# Shaping a minibinder against an LprI-like domain

The starting design was a 74-residue minibinder that lay with two helices and its opening loop against the target, a lysozyme inhibitor LprI-like N-terminal domain-containing protein from Enterobacteriaceae. Every structure and binding outcome described here was computed, not measured.

Target sequence: MFFIRKKLLVILLLTAQPLFAAGIEEMLTGPESEFCQSKRSGNDDLSTYIDCLKDEESEVDKAMKAAFDRSLATVQSDDWLLPNVDYENSNSDIVKQNKEAFISNQKNWQKESAQFCELATSRISASAPLYPVLLIQCRINMKKRRIEELNYFSVE

Starting design: SEGWFTPEFVRQYIEGNQRLNREFRAANGLDPDGHEDRTPEQQAEFERLEQEAEDALEARFRAEWEAAQRAAQQ

Computed backbone of the complex, before any changes:
């Protein structure tokens, strides 16, 4: 019985290798960087790489704005606000509060996420060729996570 | 994952850039742990070395990834 468990122990040792993906590097990688790298005509063609990533970020920005607009509408909707008869505030006051809170929360998130990505890339020289690549990919990843957060409000 | 642009690549890129910076500063009479400005000539050479290091690391990770793809197809 013990030696069947020795084979399982060997398998467990192979599976017990540290998962090496648990660092900030996860926020600096993504499919957009691989896709855009494939468009370079050579490693010295950084401008094509950066322009491609900016286009990818622009598409994510559009998706985030759409998620924000849907979620903002949801938190102001009658379905979201029911029932609210036990409060001193009217429904129109709560709609105004929700609108203001949502807008403020998104602005604060924008500032905090930009600071996060600056910190995430602070360990390398700003002149390093891949510095802007890692920075843009970080911003894309942060925005994808924010879209997931906003989508919790937009339940259909 | 389908690519060579992995967290391990990024980790080695960052560590290699830090090592290059320290070594370049030491070789040019600067504090290896300092923040002294490089001269314009030093900065241009540092940037050239950064590009060479990036090229070498990408080439190695691409070659390793391609070899792994060929082995998986056999």

The binder's Phe5, Phe9, Val10 and Tyr13 gathered around a hydrophobic patch formed by target Leu28, Leu130 and Leu134. Binder Asn17, Gln18 and Glu50 made hydrogen bonds along the target loop running from Arg123 to Pro129. Farther along the second helix, binder Glu54 formed a salt bridge with target Arg40.

## 1. Asn17→Ile and Glu47→Asp

The first candidate combined Asn17→Ile with Glu47→Asp and was expected to be a far weaker binder than the starting design. Asn17, on the first helix, had rested against target Ile124 and hydrogen-bonded to the backbone of target Ser125. Glu47, on the second, had touched target Ser127.

An isoleucine side chain cannot make that bond, and aspartate has less reach than glutamate. Either might have mattered, but the candidate could not be placed reliably on the target. The starting design remained the incumbent.

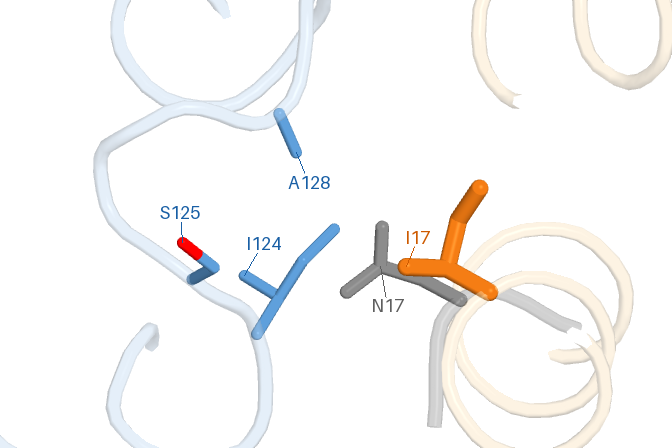
Asn17→Ile beside target Ile124, Ser125 and Ala128, with the old side chain in gray, the new one in orange and target residues in blue. Only one of the repeated predictions is pictured each time, with dashes for its possible hydrogen bonds; some don't hold up in repeat predictions, and the text doesn't count them.

## 2. Tyr13→Gln and Glu54→Arg

With Tyr13→Gln and Glu54→Arg, a much weaker binder was expected, and the incumbent stayed. Tyr13 had lain against target Ile124, Ala128, Leu130 and Leu134 while hydrogen-bonding to the Leu130 backbone. No dependable arrangement emerged for the candidate. Glutamine probably covered this patch less well than a ring, and arginine would have set a positive charge near target Arg40, though the effects could not be separated.

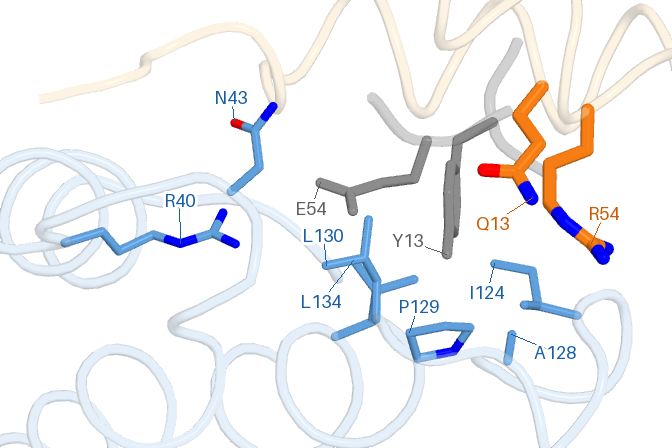
Tyr13→Gln and Glu54→Arg among target residues including Arg40, Ile124, Leu130 and Leu134.

## 3. Glu47→Asp and Gln51→Gly

Glu47→Asp returned alongside Gln51→Gly, in a candidate that was expected to be a weaker binder and was dropped. Gln51 had only grazed target Asn43 and Pro129, so its contacts explained little, and the new complex was too uncertain to read. Glycine may have loosened the second helix, or aspartate may have fallen short of target Ser127.

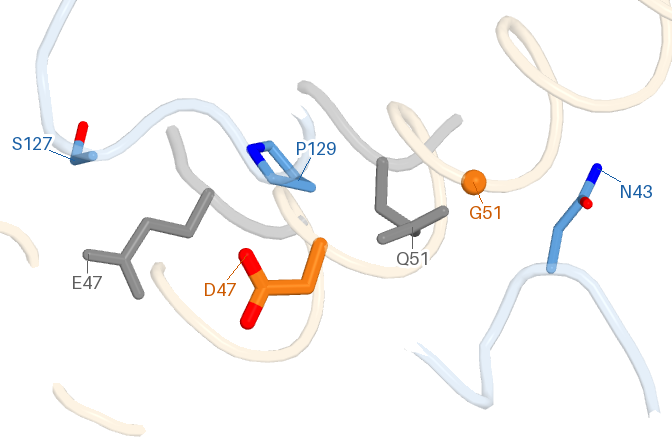
Gln51→Gly and Glu47→Asp near target Asn43, Ser127 and Pro129.

## 4. Glu50→Ile and Glu58→Thr

Changing the second helix by Glu50→Ile and Glu58→Thr was expected to give a weaker binder, leaving the incumbent in place. Glu50 had hydrogen-bonded to target Ser125 and Ser127, and Glu58 to target Gln37. Without a trustworthy placement, the cause was a matter of inference: isoleucine offers serines no polar partner, and both replacements branch near the backbone, which helices tend to disfavor.

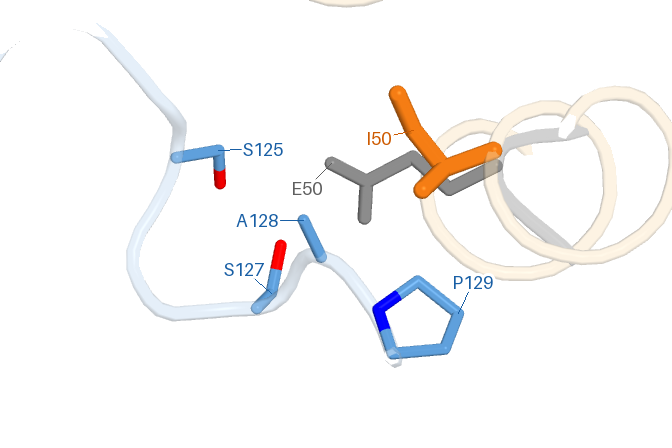
Glu50→Ile, laid onto the earlier design's pose, with target Ser125, Ser127, Ala128 and Pro129.

## 5. Glu50→Gln

Glu50→Gln alone was expected to make a weaker binder and was not kept. Glutamine preserved the length and the ability to hydrogen-bond, yet the candidate found no convincing position on the target. This suggested that target Ser125 and Ser127 preferred a charged carboxylate, a better acceptor for their hydroxyls.

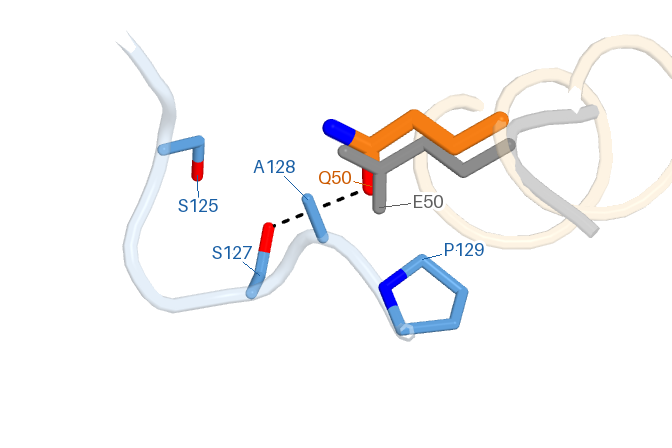
Glu50→Gln facing target Ser125, Ser127, Ala128 and Pro129.

## 6. Phe9→Leu

A weaker binder was also expected from Phe9→Leu, so phenylalanine stayed. Its ring had reached from the first helix to target Leu130. Leucine's contacts could not be established, but a smaller side chain, although still hydrophobic, may have covered that surface less fully.

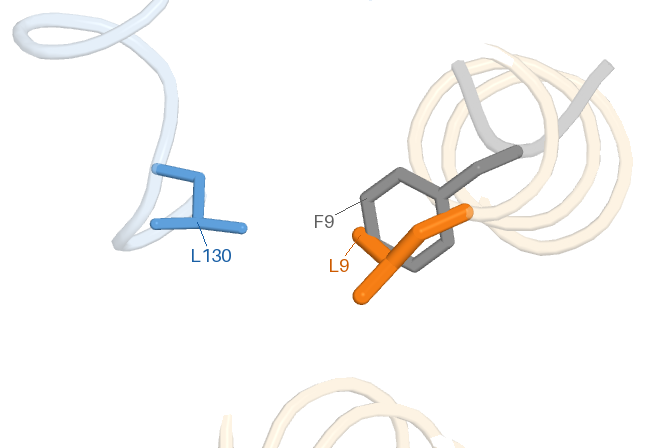
Phe9→Leu next to target Leu130.

## 7. Glu50→Asp

The candidate carrying Glu50→Asp was expected to be a far weaker binder than the incumbent and was set aside. It yielded no reliable complex. Aspartate kept the charge but lost a methylene group, plausibly leaving it too short for target Ser125 and Ser127. Read alongside the glutamine result, this implied that both reach and charge mattered.

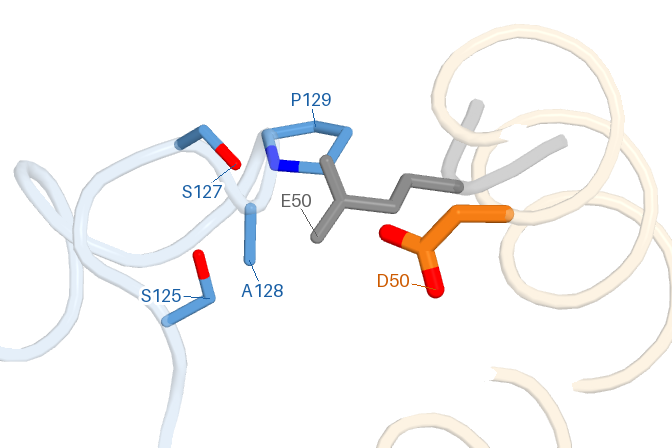
Glu50→Asp alongside target Ser125, Ser127, Ala128 and Pro129.

## 8. Ser1→Arg and Glu58→Gln

After Ser1→Arg and Glu58→Gln, the design was expected to be a comparable binder, and the incumbent was retained. Ser1, at the binder's tip, had brushed target Glu34, whereas arginine found no lasting partner. Gln58 preserved the hydrogen bond to target Gln37, so that bond apparently needed no charge.

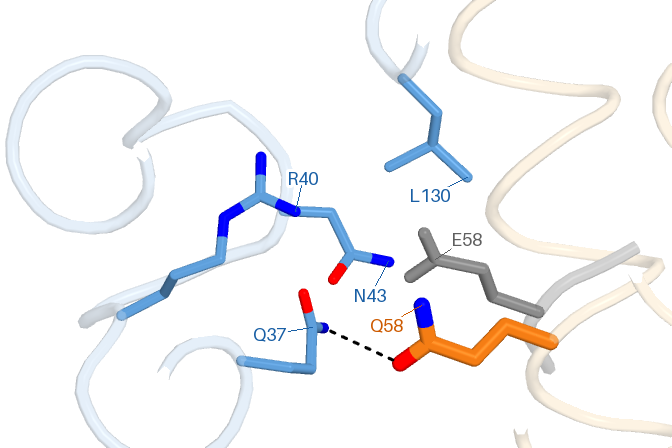
Glu58→Gln with target Gln37, Arg40, Asn43 and Leu130.

## 9. Asn17→Ser

Asn17→Ser was expected to yield a weaker binder and went no further. Serine was still polar, but perhaps too short to lean on target Ile124 while reaching the backbone of target Ser125, as asparagine had. The modelled complex was too uncertain to confirm this.

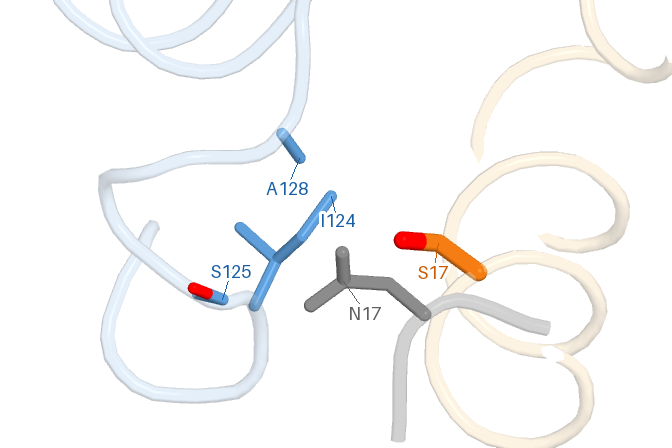
Asn17→Ser near target Ile124, Ser125 and Ala128.

## 10. Trp4→Phe and Glu54→Phe

Together, Trp4→Phe and Glu54→Phe were expected to make a stronger binder, and this candidate became the incumbent. In the opening loop, Phe4 touched target Gln37 just as tryptophan had. Phe54 gave up the salt bridge to target Arg40, kept target Leu130, and added target Leu46 and Pro129.

Elsewhere, binder Phe5 gained target Tyr49, Leu130 and Val133, while binder Pro7 lost target Glu25 and binder Asp55 lost its bond to target Asn43. Burying hydrophobic surface under Phe54 plausibly outweighed the lost polar contacts, although neither substitution was tested alone.

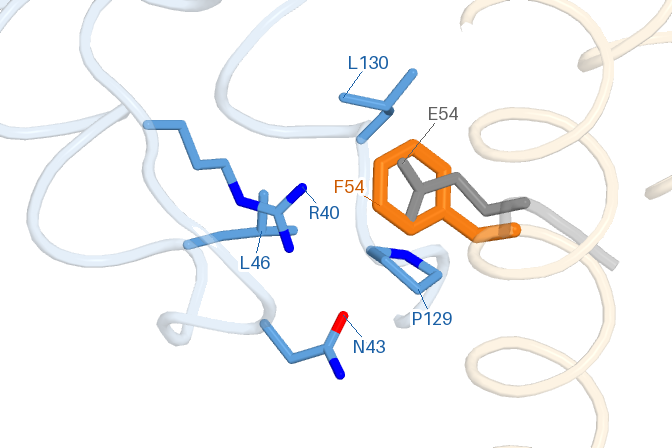
Glu54→Phe among target Arg40, Asn43, Leu46, Pro129 and Leu130.

## 11. Pro40→Asp and Gln51→Trp

A stronger binder again was expected from Pro40→Asp with Gln51→Trp, and both were carried forward. Where Gln51 had skimmed target Pro129, the broad tryptophan ring settled against target Leu46 and Pro129, one helical turn from binder Phe54. That extended hydrophobic cover was a likely contributor. Binder position 40 had no persistent target contact before or after, though aspartate might have acted through the second helix itself.

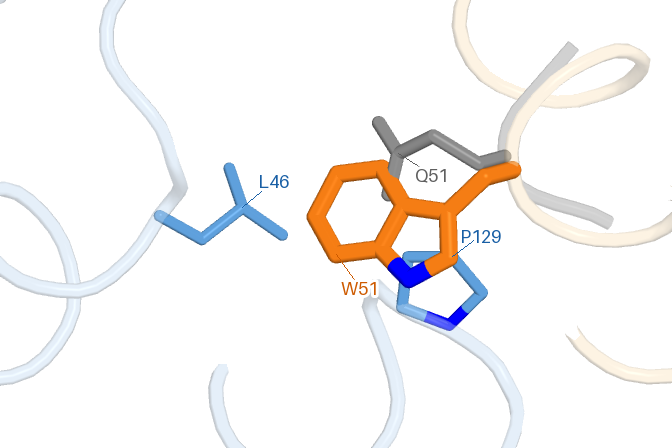
Gln51→Trp beside target Leu46 and Pro129.

## 12. Asn17→Met and Gln43→Glu

Against this new incumbent, the candidate with Asn17→Met and Gln43→Glu was expected to be a weaker binder and was discarded. Methionine still touched target Ile124 but lost the backbone bond to target Ser125, and binder Glu50 lost its own bond to that serine. Binder Glu43 also gave up glutamine's faint contact with target Ser127. Hydrophobic contact at position 17 seemed a poor replacement for an amide, with the caveat that two residues had changed.

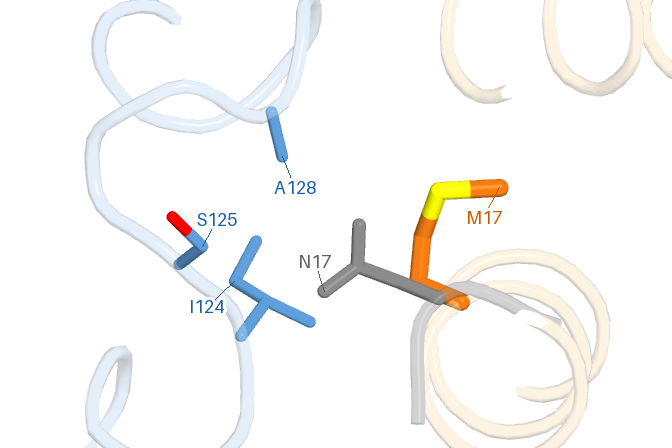
Asn17→Met with target Ile124, Ser125 and Ala128.

## 13. Glu47→Asp and Glu58→Phe

Pairing Glu47→Asp with Glu58→Phe was expected to produce a weaker binder, so neither was adopted. In the incumbent, Glu58 now formed a salt bridge with target Arg40; phenylalanine lay against target Gln37 instead. Asp47 scarcely reached target Ser127.

Although binder Phe5 gained target Glu34, binder Tyr13 lost target Ala128, and binder Asn17 and Glu50 lost their bonds to target Ser125. The missing charge pair, the looser hold on the loop, or both could have been responsible.

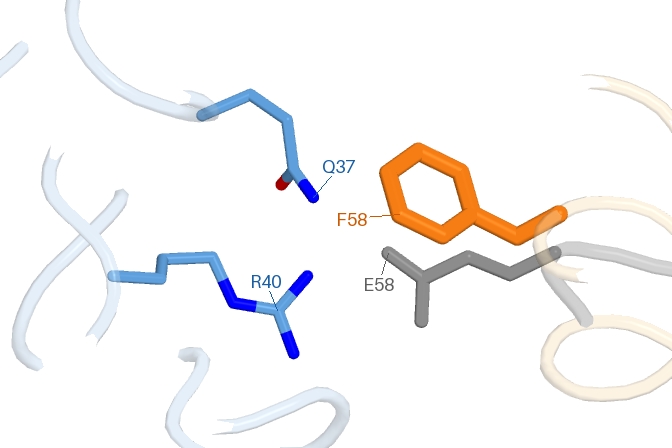
Glu58→Phe near target Gln37 and Arg40.

## 14. Glu50→Gln and Phe54→Glu

With Glu50→Gln and the reversal Phe54→Glu, a far weaker binder was expected, and the incumbent stood. Gln50 still bonded to target Ser127 and touched target Ala128 and Pro129, but neither it nor binder Asn17 bonded to target Ser125. Glu54 recovered the salt bridge to target Arg40 while releasing target Leu46 and Pro129.

Gains elsewhere, including contacts with target Asn43, evidently did not compensate. The setback exceeded that of Glu50→Gln alone, which hinted at the value of Phe54, although the backgrounds differed.

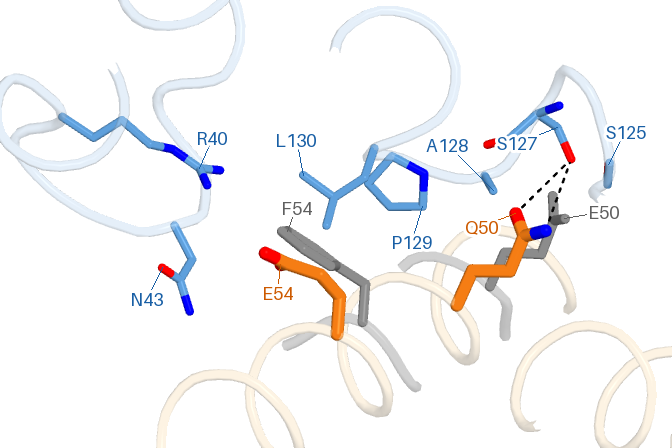
Glu50→Gln and Phe54→Glu amid target residues including Arg40, Ser125, Ser127, Pro129 and Leu130.

## 15. Phe46→Trp

Phe46→Trp, on the second helix, was expected to make a weaker binder and was left behind. Phenylalanine had lightly touched target Ser125 and Ser127, while tryptophan held no stable contact. Binder Gln18 gained a hydrogen bond to target Arg123, but binder Tyr13 lost target Ala128, and the bonds from binder Asn17 and Glu50 to target Ser125 disappeared. The larger ring may have disturbed its neighbors' fit against the loop.

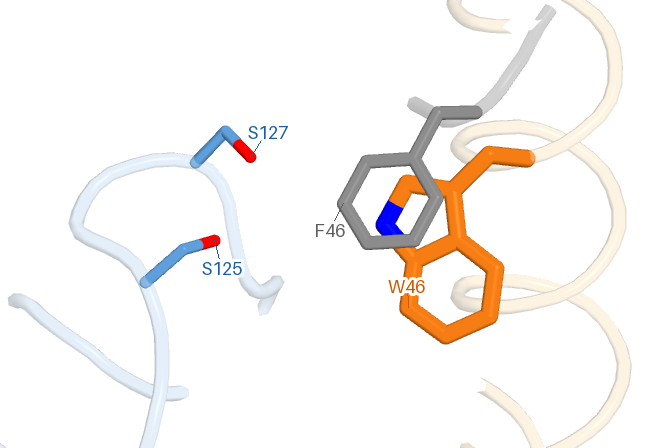
Phe46→Trp next to target Ser125 and Ser127.

## 16. Ile14→Met

The Ile14→Met candidate was expected to be a stronger binder and became the incumbent. From the first helix, isoleucine had touched target Arg123 and Ile124. Methionine left Arg123, kept Ile124 and reached target Glu25, Leu28 and Leu134. Binder Gln18 gained a hydrogen bond to target Arg123, while binder Phe5 lost target Val133. The longer, flexible side chain probably fitted farther into the hydrophobic patch than branched isoleucine could.

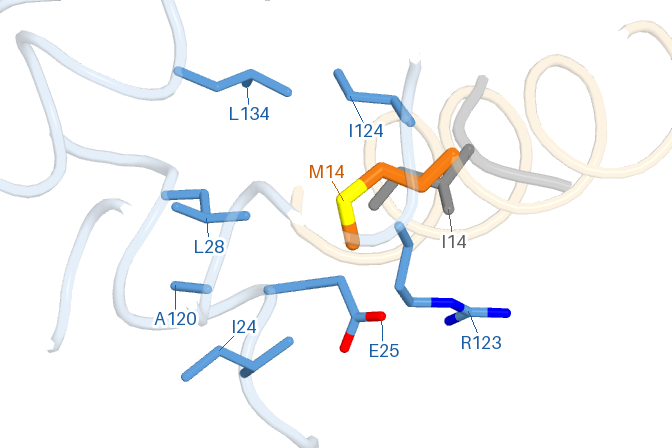
Ile14→Met surrounded by target residues including Glu25, Leu28, Arg123, Ile124 and Leu134.

## The final design and the target's preferences

The best design was candidate 16, carrying Trp4→Phe, Ile14→Met, Pro40→Asp, Gln51→Trp and Glu54→Phe. It was expected to be a far stronger binder than the starting design, and its interface was predicted with confidence.

Final design: SEGFFTPEFVRQYMEGNQRLNREFRAANGLDPDGHEDRTDEQQAEFERLEWEAFDALEARFRAEWEAAQRAAQQ

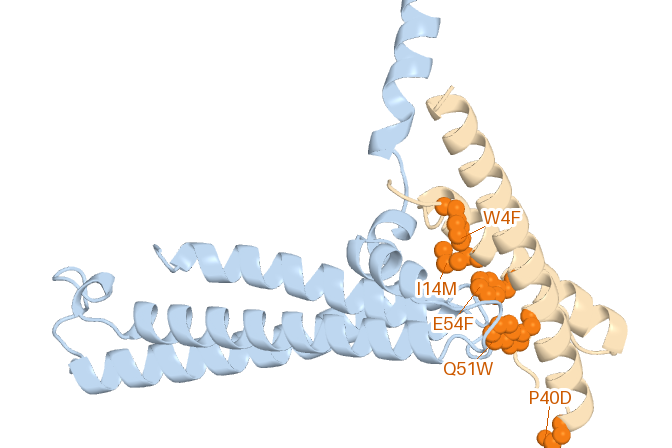
The whole final complex, with the target in pale blue, the binder in pale orange and side chains that differ from the start as orange spheres.

The predictions favored broad hydrophobic cover. Binder Phe5, Phe9, Val10, Tyr13 and a flexible Met14 covered the patch around target Leu28, Leu130 and Leu134, while aromatic rings at binder positions 51 and 54 covered target Leu46 and Pro129.

At the target's Ser125 and Ser127, they favored precise polar partners: the amide of binder Asn17 and the full length and charge of binder Glu50. Binder Glu58 ended up paired with target Arg40, although glutamine had been tolerated there earlier.

They argued against shrinking binder Phe9, enlarging binder Phe46, or replacing binder Asn17 or Glu50. On the less direct evidence of paired substitutions, they also discouraged removing the binder's Tyr13 ring, shortening Glu47, or placing glycine at 51, arginine at 54, or threonine or phenylalanine at 58. Overall, the predictions favored added hydrophobic bulk where it met hydrophobic target surface and left the binder's polar hold on the loop largely intact.